Notes on Designing an Antibody Against Alkaline Shock Family Protein YloU

The target is alkaline shock family protein YloU from Actinomycetes; the sequence used may be one domain of it: MTSAATELAGVTARPEATELPGATTIDERVVRRIAARAATEVAGVEPDVRVRAEVVGTGATLHVRLPVRYPSPVARVTDACRAHLIARTEALTGLTVPRVDIEVSAMVPEPPERRVR
The starting binder is an antibody Fv with a heavy chain (HC) and a light chain (LC), each numbered sequentially: VH: DVQLQESGPSLVKPSQTLSLTCSVTGDSISSGIWSWIRKFPGNRLEYMGYVNIFGLTNYNPSLKSRISITRDTSKNQYYLDLNSVTTEDTATYYCANLVSGYWGQGTLVTVSA VL: DIVLTQSPATLSVTPGNSVSLSCRASQSVEYMLHWYQQKSHESPRLLIKYASMRASGIPSRFRGRGRGTRFRLSINSVETEDFGMYFCQQRYSDVQTFGGGTKLEIK

Here is the predicted structure of the unmutated complex.
């Protein structure tokens, strides 16, 4: 099964990470893309997510600007997003994520006639 | 479903290298992180190390001079080598993907003269 | 290393009653604290991930809570299949650690 993690590793890793233990450090751009994609998977999150990542050793800090659909419960959406970002980042990279700083960048109104997509 | 299965010797002599294989089916080892955990007599669990999607490893510092975790993506297997074992290394050894929660059934390795 | 202290060491309960198990970390692990069940002769089973998220297939009677240094696993209306060992694990630091376990046994 081709996963997003495999595609990202193939785009960013030189040499192939699957073949050389300890050969490269994880590119912060890979972590940023993983986290941004993961955030869009959370209910109530709008598409224009911006992420900055800082990787030190085996830990990562994420700084997220998160557009949220109005009138979603902001605390619930941000809690779900934080949990999901931590889980997906660890699942794909092994990095621990001790800190996720979330800033709600917008409250985006739902269109007058909602479509399920 | 994802299945993990440990294999290797059940008895190892002191000073030798303990070598175990984890065979994974139902998922590619290149798309997740894969760990070794051991359980001592008395129910104490110890994290040993992992290998990630890039082939990078992390080891418990208590084992760092003796441990090696490697993988072979073409066989969908990953491996544990623990050098210079003593009777204190007697434990049940598990391979696991800790994030997904899939564990092997465990293999008891006894270190004895 | 981050030490995880579980209490009580043994907890006796009559099926149908509720219990709460404690895990205390020697320093903050944020919410990167996970719970496992291990029955005799079985592999550990992931129950709760990231302090409060139930793993796939885990009944709703299992609930986790906590952040930082203090965590609890609650089991509402304990069933006979729930008896066994319970371990907490942190994956916050480079050196992952497990608690010493709580044995849940029939009263």
């Amino acid at each position: 099964m081709t996963s997003a993690a495999t595609e990202l590793a193939g785009v960013t890793a030189r040499p192939e990470a699957t073949e050389l233990p300890g050969a490269t450090t994880i590119d912060e751009r890979v972590v940023r893309r993983i986290a941004a994609r993961a955030a869009t998977e959370v209910a109530g999150v709008e598409p224009d997510v911006r992420v900055r990542a800082e990787v030190v050793g085996t830990g990562a800090t994420l700084h997220v600007r998160l557009p949220v659909r109005y009138p979603s419960p902001v605390a619930r959406v941000t809690d779900a997003c934080r949990a999901h970002l931590i889980a997906r980042t660890e699942a794909l990279t092994g990095l621990t994520v001790p800190r996720v700083d979330i800033e709600v960048s917008a409250m985006v109104p739902e269109p007058p006639e909602r479509r399920v997509r | 479903d994802v299945q993990l299965q440990e294999s290797g010797p059940s008895l190892v002599k002191p000073s030798q290298t303990l070598s175990l294989t984890c065979s994974v089916t139902g998922d590619s080892i290149s798309s997740g992180i894969w760990s070794w955990i051991r359980k001592f007599p008395g129910n104490r669990l110890e994290y040993m190390g992992y290998v990630n999607i890039f082939g990078l490893t992390n080891y418990n510092p208590s084992l760092k001079s003796r441990i090696s975790i490697t993988r072979d993506t073409s066989k969908n297997q990953y491996y544990l080598d623990l050098n210079s074992v003593t009777t204190e290394d007697t434990a049940t050894y598990y391979c696991a993907n800790l994030v997904s929660g899939y564990w092997g059934q465990g293999t008891l390795v006894t270190v004895s003269a | 290393d981050i030490v995880l202290t579980q209490s009580p060491a043994t907890l006796s309960v009559t099926p149908g009653n509720s219990v709460s198990l404690s895990c205390r970390a020697s320093q903050s692990v944020e919410y990167m604290l996970h719970w496992y069940q291990q029955k005799s002769h079985e592999s550990p089973r992931l129950l709760i991930k990231y302090a409060s998220m139930r793993a796939s297939g885990i009944p709703s009677r299992f609930r986790g809570r906590g952040r930082g240094t203090r965590f609890r696993l609650s089991i509402n209306s304990v069933e006979t299949e729930d008896f066994g060992m319970y371990f907490c694990q942190q994956r916050y630091s480079d050196v992952q650690t497990f608690g010493g376990g709580t044995k849940l046994e029939i009263k």
Every structure here is computed, and every reported effect rests on a structure prediction model's own judgment of the interface, not on a measurement.

The first mutant carries HC S31T/N52D. In the starting design, HC Ser31 in CDR-H1 only grazes target Ala91 and Leu92. HC Asn52 in CDR-H2 does more: its side chain hydrogen-bonds to the backbone of target Thr93 and rests against that residue. Predicted affinity is lower with the two edits together, and the starting design stays the best. The model does not settle on a placement for this mutant, so its new contacts cannot be read. Asp52 replaces a neutral amide with a negative charge, which may suit the Thr93 backbone less well, but the pair does not show which edit matters.

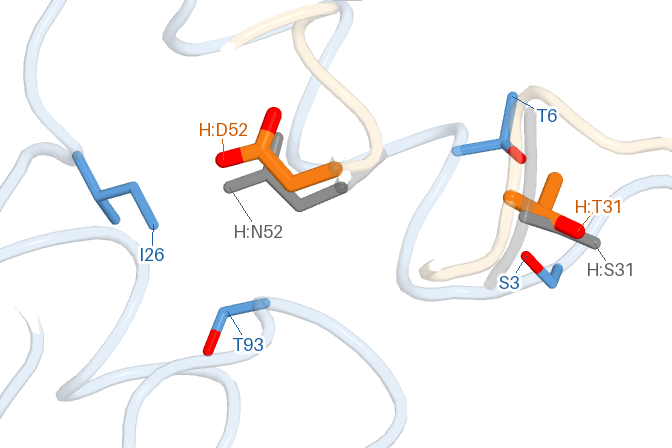
HC S31T/N52D on the earlier design's pose, near target Ser3, Thr6, Ile26 and Thr93; old side chains are gray, new ones orange and target residues blue. In every panel, a dashed line is a polar contact in that particular model; the text goes by what most predictions agree on, which may be fewer bonds.

The next mutant is HC Y50D, a single edit in CDR-H2. HC Tyr50 lies against target Gly94, and its side chain hydrogen-bonds to the Gly94 backbone. The edit is disfavored by the calculation, so Tyr50 is kept. Again the mutant has no reliable modelled position. A likely reason is that Asp is small and charged, and cannot offer the broad aromatic face that Tyr lays over Gly94.

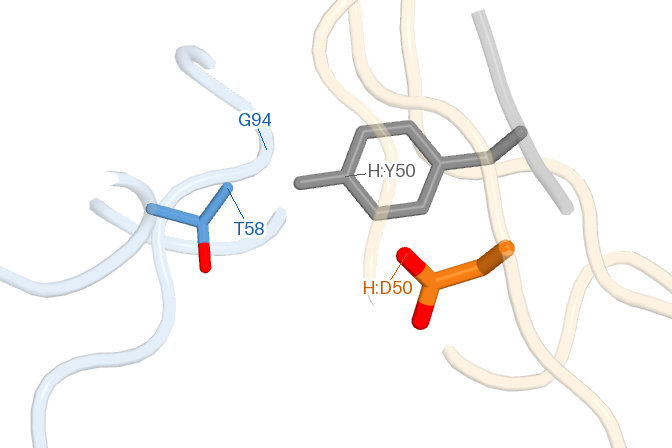
HC Y50D, with target Thr58 and Gly94.

LC Y31R comes next, in CDR-L1. LC Tyr31 hydrogen-bonds to target Arg82 and packs against both Arg82 and Ile86. Computed binding goes up with the edit, and Arg31 is carried forward in the best design so far. Yet the new side chain makes no lasting contact with the target, while the binder as a whole shifts its pose. The contacts at this position therefore do not explain the gain.

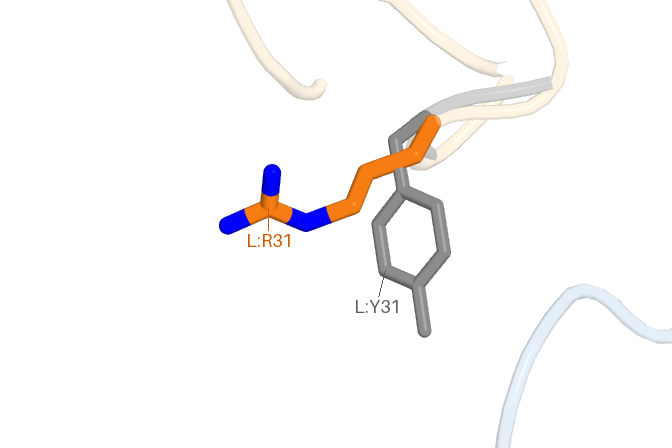
LC Y31R, with the old binder laid onto the new pose; no target residue is close enough to be drawn.

A mutant across both chains follows: HC V99N/LC E30Q. HC Val99 in CDR-H3 packs on target Glu90 and Ala91, and LC Glu30 in CDR-L1 packs on target Pro98. The predicted effect is strongly negative, and neither edit is kept. No dependable placement emerges for either new residue. Asn99 puts a polar group where nonpolar Val met Ala91, which may cost packing, but the loss cannot be assigned to one edit.

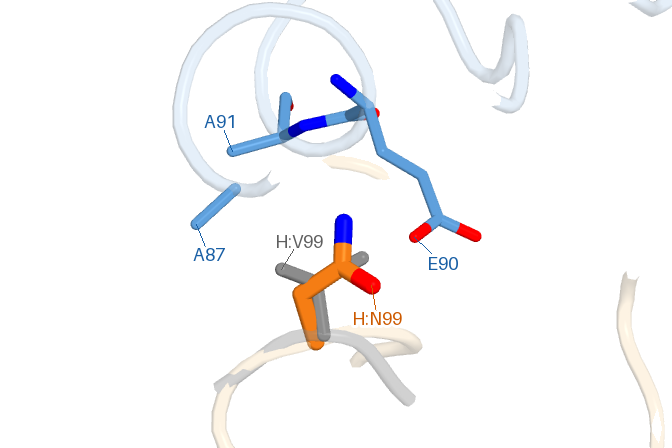
HC V99N on the earlier design's pose, with target Ala87, Glu90 and Ala91.

Next is HC I53F/LC E30Q. In the best design so far, HC Ile53 in CDR-H2 packs on target Ala5 and Leu92, while LC Glu30 still rests on Pro98. Together the edits are expected to hurt badly, and both are dropped. The model gives no trustworthy contacts for Phe53 or Gln30. The bulkier Phe may fit poorly where Ile sat, though this mutant alone cannot separate that from the effect of Gln30.

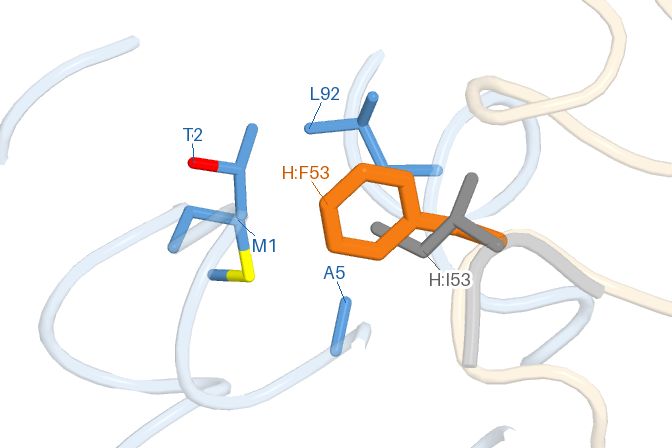
HC I53F on the earlier design's pose, with target Met1, Thr2, Ala5 and Leu92.

LC M53L swaps one flexible nonpolar side chain in CDR-L2 for another. In the best design so far, LC Met53 has no lasting contact with the target. Predicted affinity is essentially unchanged, and Met53 stays. Leu53 finds no lasting contact either. Elsewhere, HC Ile33 loses its packing on target Gly94 and LC Met32 loses its packing on target Val97. Why those losses leave the prediction level is not clear from the contacts.

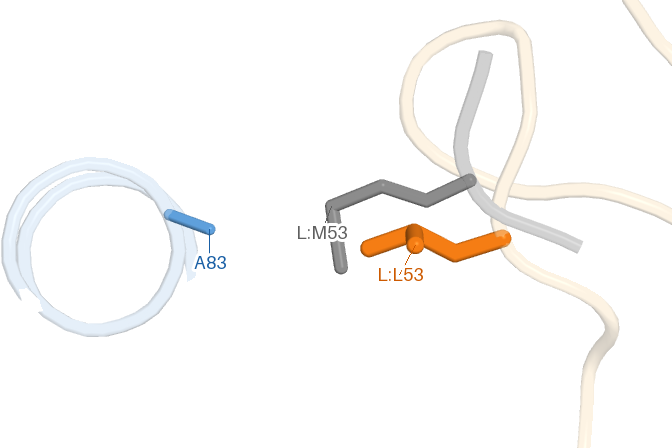
LC M53L, with target Ala83.

HC I53F is now made alone, with LC Glu30 left in place. The old residue is the same Ile53, packed on target Ala5 and Leu92. The edit by itself is heavily disfavored by the calculation, and Ile53 stays. This isolates Phe53 as harmful in the model, without Gln30 being needed to explain the earlier loss. The placement is still uncertain; the size and shape of the aromatic ring are the likeliest problem. What Gln30 does by itself remains unknown.

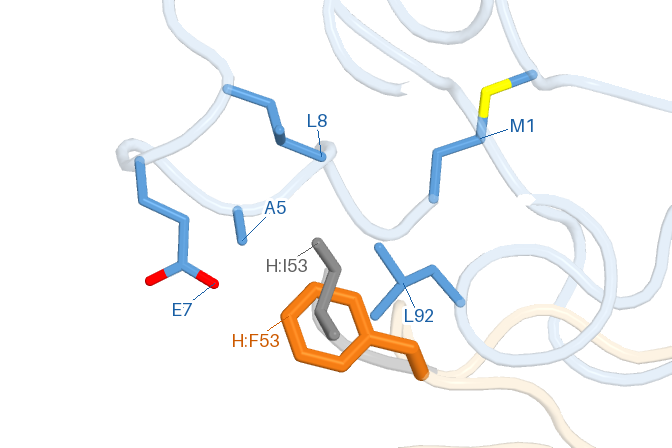
HC I53F, with target Met1, Ala5, Glu7, Leu8 and Leu92.

The next mutant, HC F54Y/G55V, edits two neighbors in CDR-H2. HC Phe54 packs on target Leu8 and Val30, both nonpolar, whereas HC Gly55 has no lasting contact. Computed binding goes down, and neither edit is kept. The pose shifts: Tyr54 now packs on target Ile26, and Val55 just brushes Arg14, Pro15 and Thr18. HC Leu56 gains packing on target Thr24, but Tyr50, Asn52 and Ile53 lose theirs on Gly94, Thr93 and Leu92. Those three losses plausibly outweigh the gain, though the two edits cannot be told apart.

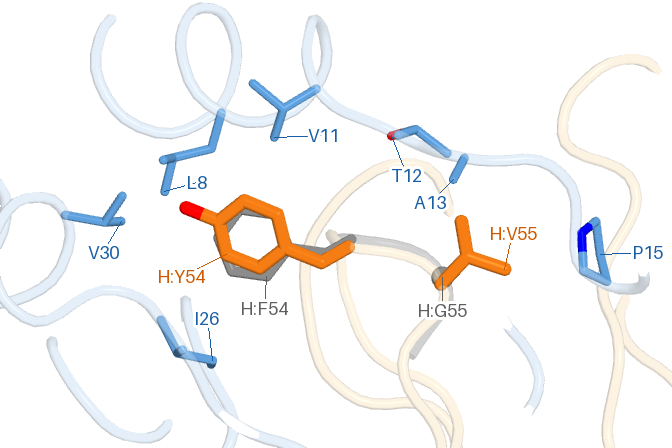
HC F54Y/G55V, with the old binder laid onto the new pose, near target Leu8, Val11, Thr12, Ala13, Pro15, Ile26 and Val30.

HC F54W tests a larger aromatic at the same position, where Phe54 packs on target Leu8 and Val30. The predicted effect is negative, and by a wide margin, so Phe54 remains. No settled pose is available for Trp54. Trp is both bigger than Phe and partly polar, and either property could sit badly against these nonpolar neighbors.

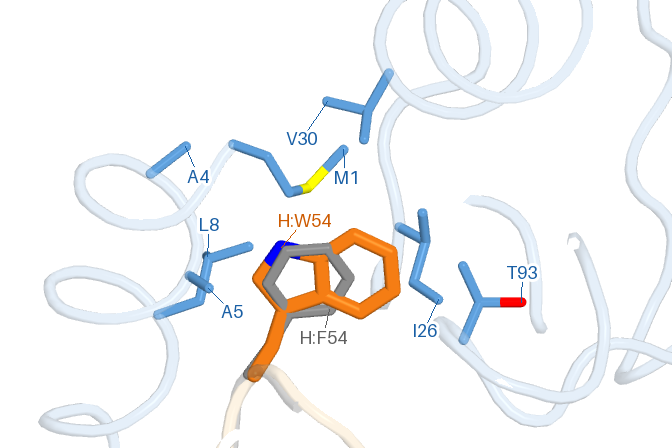
HC F54W on the earlier design's pose, with target Met1, Ala4, Ala5, Leu8, Ile26, Val30 and Thr93.

LC M32W/Y50W places two Trp residues in the light chain. LC Met32 in CDR-L1 packs on target Ile86, Val97 and Pro98. LC Tyr50 in CDR-L2 packs on target Ile86 and Ala87 and hydrogen-bonds to Glu90. The combination is expected to hurt severely, and the best design so far keeps Met32 and Tyr50. The mutant's contacts are too uncertain to describe. Two bulkier side chains may crowd the surface around Ile86, but which of them does the damage is not resolved.

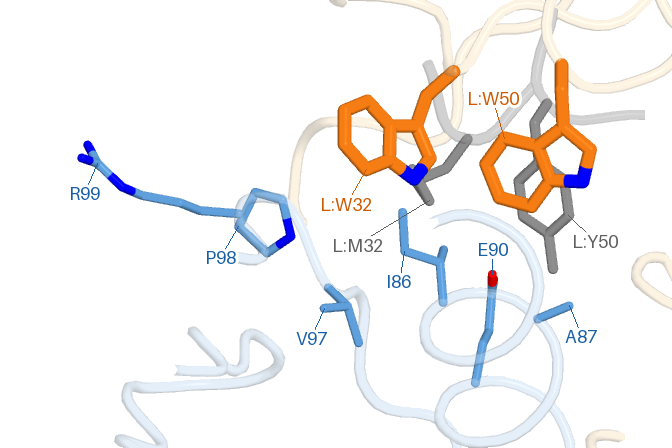
LC M32W/Y50W, with target Ile86, Ala87, Glu90, Val97, Pro98 and Arg99.

LC S93N lies in CDR-L3, where LC Ser93 makes only a light touch on target Thr58. The calculation sees next to no difference, and Ser93 is retained. Asn93 touches Thr58 just as lightly. The pose moves, and the backbone of neighboring LC Asp94 gains a hydrogen bond to Thr58, but this does not raise the prediction. Both residues are small and polar, which fits the flat result.

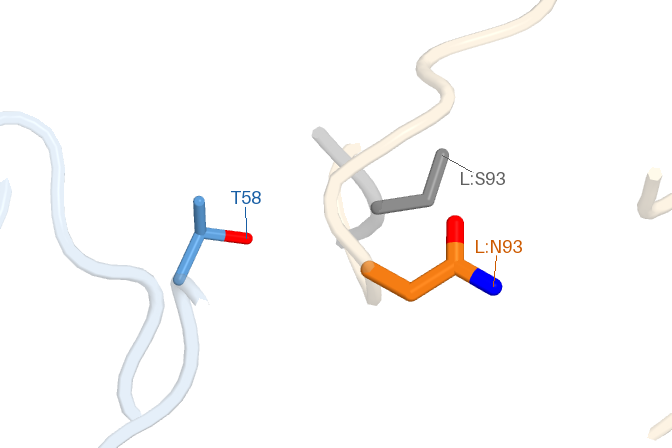
LC S93N, with target Thr58.

HC Y50D returns, this time in the design that carries LC Arg31. Here HC Tyr50 packs on target Gly94, without the side-chain hydrogen bond seen in the starting design. Predicted affinity is much lower, and Tyr50 stays again. Asp50 has no confident placement in this background either. The same edit fails in two settings, which supports the inference that losing the aromatic face over Gly94 is costly.

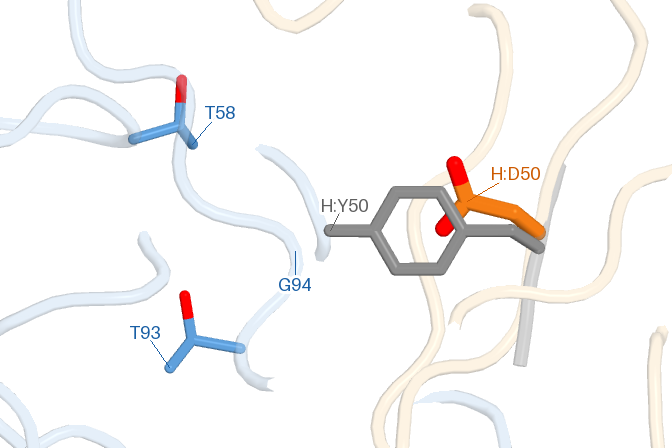
HC Y50D, with target Thr58, Thr93 and Gly94.

HC Y50W keeps an aromatic at this position but enlarges it. The old Tyr50 packs on target Gly94. The edit is favored by the calculation, and Trp50 joins Arg31 in the best design so far. Trp50 also packs on Gly94, the pose shifts, and HC Ile33 gains a backbone-to-backbone hydrogen bond with target Ala91. The wider aromatic surface probably suits the bare Gly94, and the added hydrogen bond may help as well.

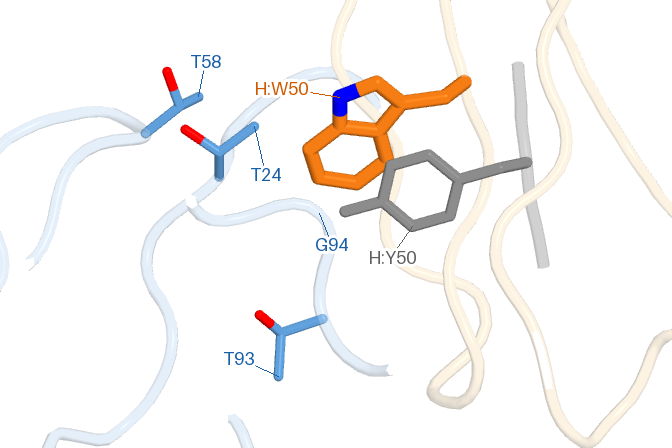
HC Y50W, with target Thr24, Thr58, Thr93 and Gly94.

HC N58F sits near the end of CDR-H2. HC Asn58 has only a marginal contact with target Thr58. The edit sends computed binding down sharply, and Asn58 is kept. Phe58 touches Thr58 no more than Asn did. Meanwhile two backbone-to-backbone hydrogen bonds disappear: HC Ile33 with target Ala91, and HC Ile53 with target Leu92. Their loss is a plausible reason for the drop, perhaps because the bulky ring disturbs its surroundings.

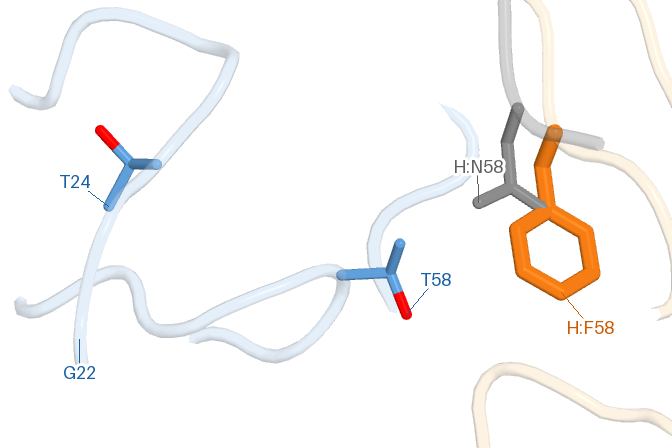
HC N58F, with target Gly22, Thr24 and Thr58.

LC D94H changes a charged residue in CDR-L3. LC Asp94 hydrogen-bonds through its side chain to target Thr58, reaching that residue's backbone as well. The prediction barely moves, and Asp94 stays. His94 packs on Thr58 and hydrogen-bonds to it through its own backbone. One set of contacts seems to replace the other at no net cost, so the negative charge does not look essential here.

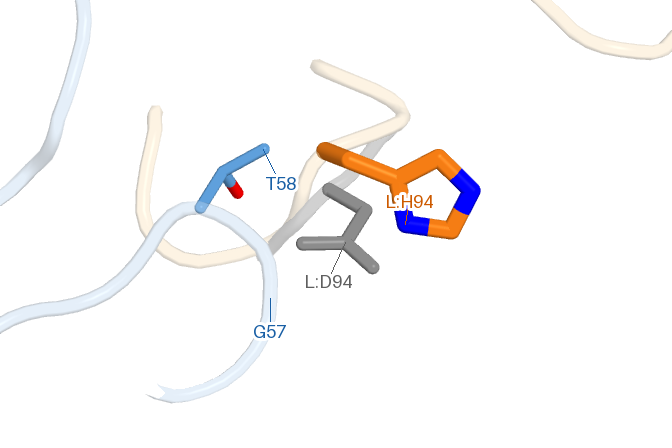
LC D94H, with target Gly57 and Thr58.

HC F54Y/LC Y92I pairs a heavy-chain edit with one in CDR-L3. HC Phe54 now packs on target Val30. LC Tyr92 packs on target Pro98, and its backbone hydrogen-bonds to Thr96. Predicted affinity falls, and both original residues remain. Tyr54 still packs on Val30, and Ile92 keeps both contacts of Tyr92. The pose shifts, however, and the backbone hydrogen bonds of HC Ile33 with Ala91 and HC Ile53 with Leu92 are lost. That loss may explain the result, but neither edit can be singled out.

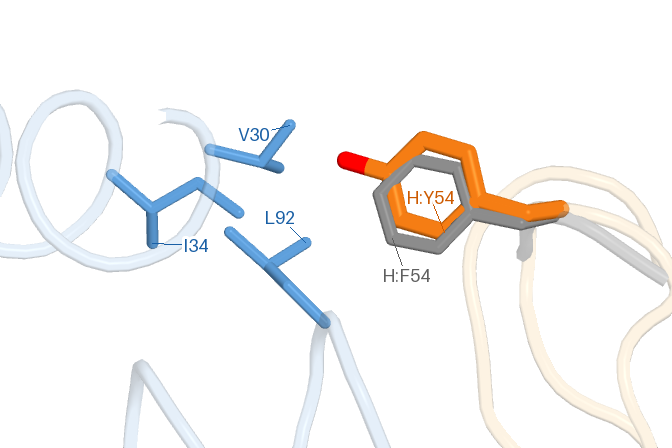
HC F54Y, with the old binder laid onto the new pose, near target Val30, Ile34 and Leu92.

HC W50Q starts from the Trp50 that packs on target Gly94. The edit is strongly disfavored by the calculation, and Trp50 stays. No reliable contacts can be assigned to Gln50. Gln is neutral, so charge alone cannot account for the trouble at this position; the missing aromatic surface is the more consistent explanation, covering both Asp and Gln.

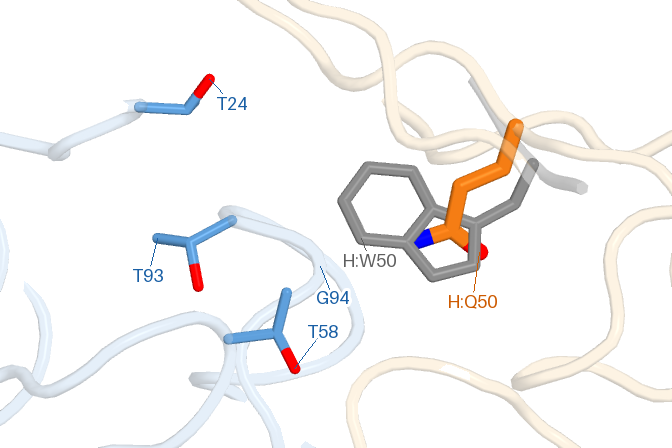
HC W50Q, with target Thr24, Thr58, Thr93 and Gly94.

LC S52T/D94Q joins an edit in CDR-L2 to one in CDR-L3. LC Ser52 has no lasting target contact, while the side chain of LC Asp94 hydrogen-bonds to target Thr58 and its backbone. The predicted effect is positive, and both edits are carried forward. Thr52 still has no lasting contact, and Gln94 packs on Thr58 without the former hydrogen bonds. The contacts do not show why this is better, nor how the two edits share the gain.

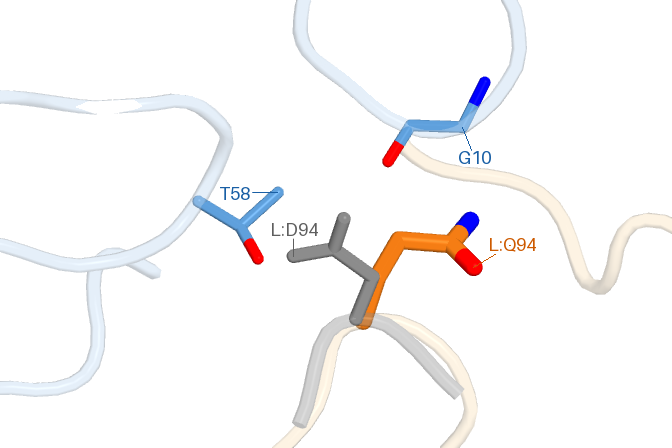
LC D94Q, with the old binder laid onto the new pose, near target Gly10 and Thr58.

The overall best design is this last one, carrying HC Y50W and LC Y31R/S52T/D94Q. Its predicted affinity is far higher than that of the starting design, although the modelled interface is only moderately confident: VH: DVQLQESGPSLVKPSQTLSLTCSVTGDSISSGIWSWIRKFPGNRLEYMGWVNIFGLTNYNPSLKSRISITRDTSKNQYYLDLNSVTTEDTATYYCANLVSGYWGQGTLVTVSA VL: DIVLTQSPATLSVTPGNSVSLSCRASQSVERMLHWYQQKSHESPRLLIKYATMRASGIPSRFRGRGRGTRFRLSINSVETEDFGMYFCQQRYSQVQTFGGGTKLEIK

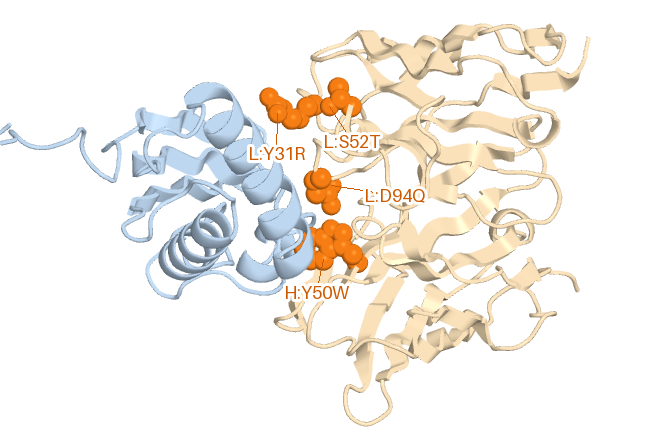
The whole final complex, with the target pale blue, the binder pale orange and the side chains that differ from the start as orange spheres.

What does this target want from a binder? On the heavy-chain side, the predictions favor a close fit along target Ala91 to Gly94. HC50 needs a large aromatic over Gly94: Trp is preferred to Tyr, while Asp and Gln are to be avoided. HC53 should stay Ile against Leu92, since Phe is harmful even alone. HC54 is best left as Phe near Val30; Trp is clearly disfavored, and Tyr appears only in losing pairs. HC58 should remain Asn rather than bulky Phe. HC Asn52 and Val99 are worth keeping for their contacts with Thr93 and with Glu90 and Ala91, though their edits were tested only in combination.

On the light-chain side, nonpolar and aromatic residues cover Ile86, Ala87 and Pro98. Keeping Met32 and Tyr50 is the cautious choice, because replacing both with Trp is expected to hurt. LC Arg91 forms a modelled salt bridge with target Glu90, a sensible charge match that no edit tests. At LC31, Arg is favored over Tyr even though it ends near the like-charged target Arg82, so that preference should be used without a confident explanation. LC94 tolerates His, and Gln does well alongside Thr52. LC53 and LC93 accept similar side chains with little change.

The general lesson is to protect the packing and backbone hydrogen bonds around Ala91 to Gly94, add aromatic surface where Gly94 leaves room, and be wary of bulk elsewhere.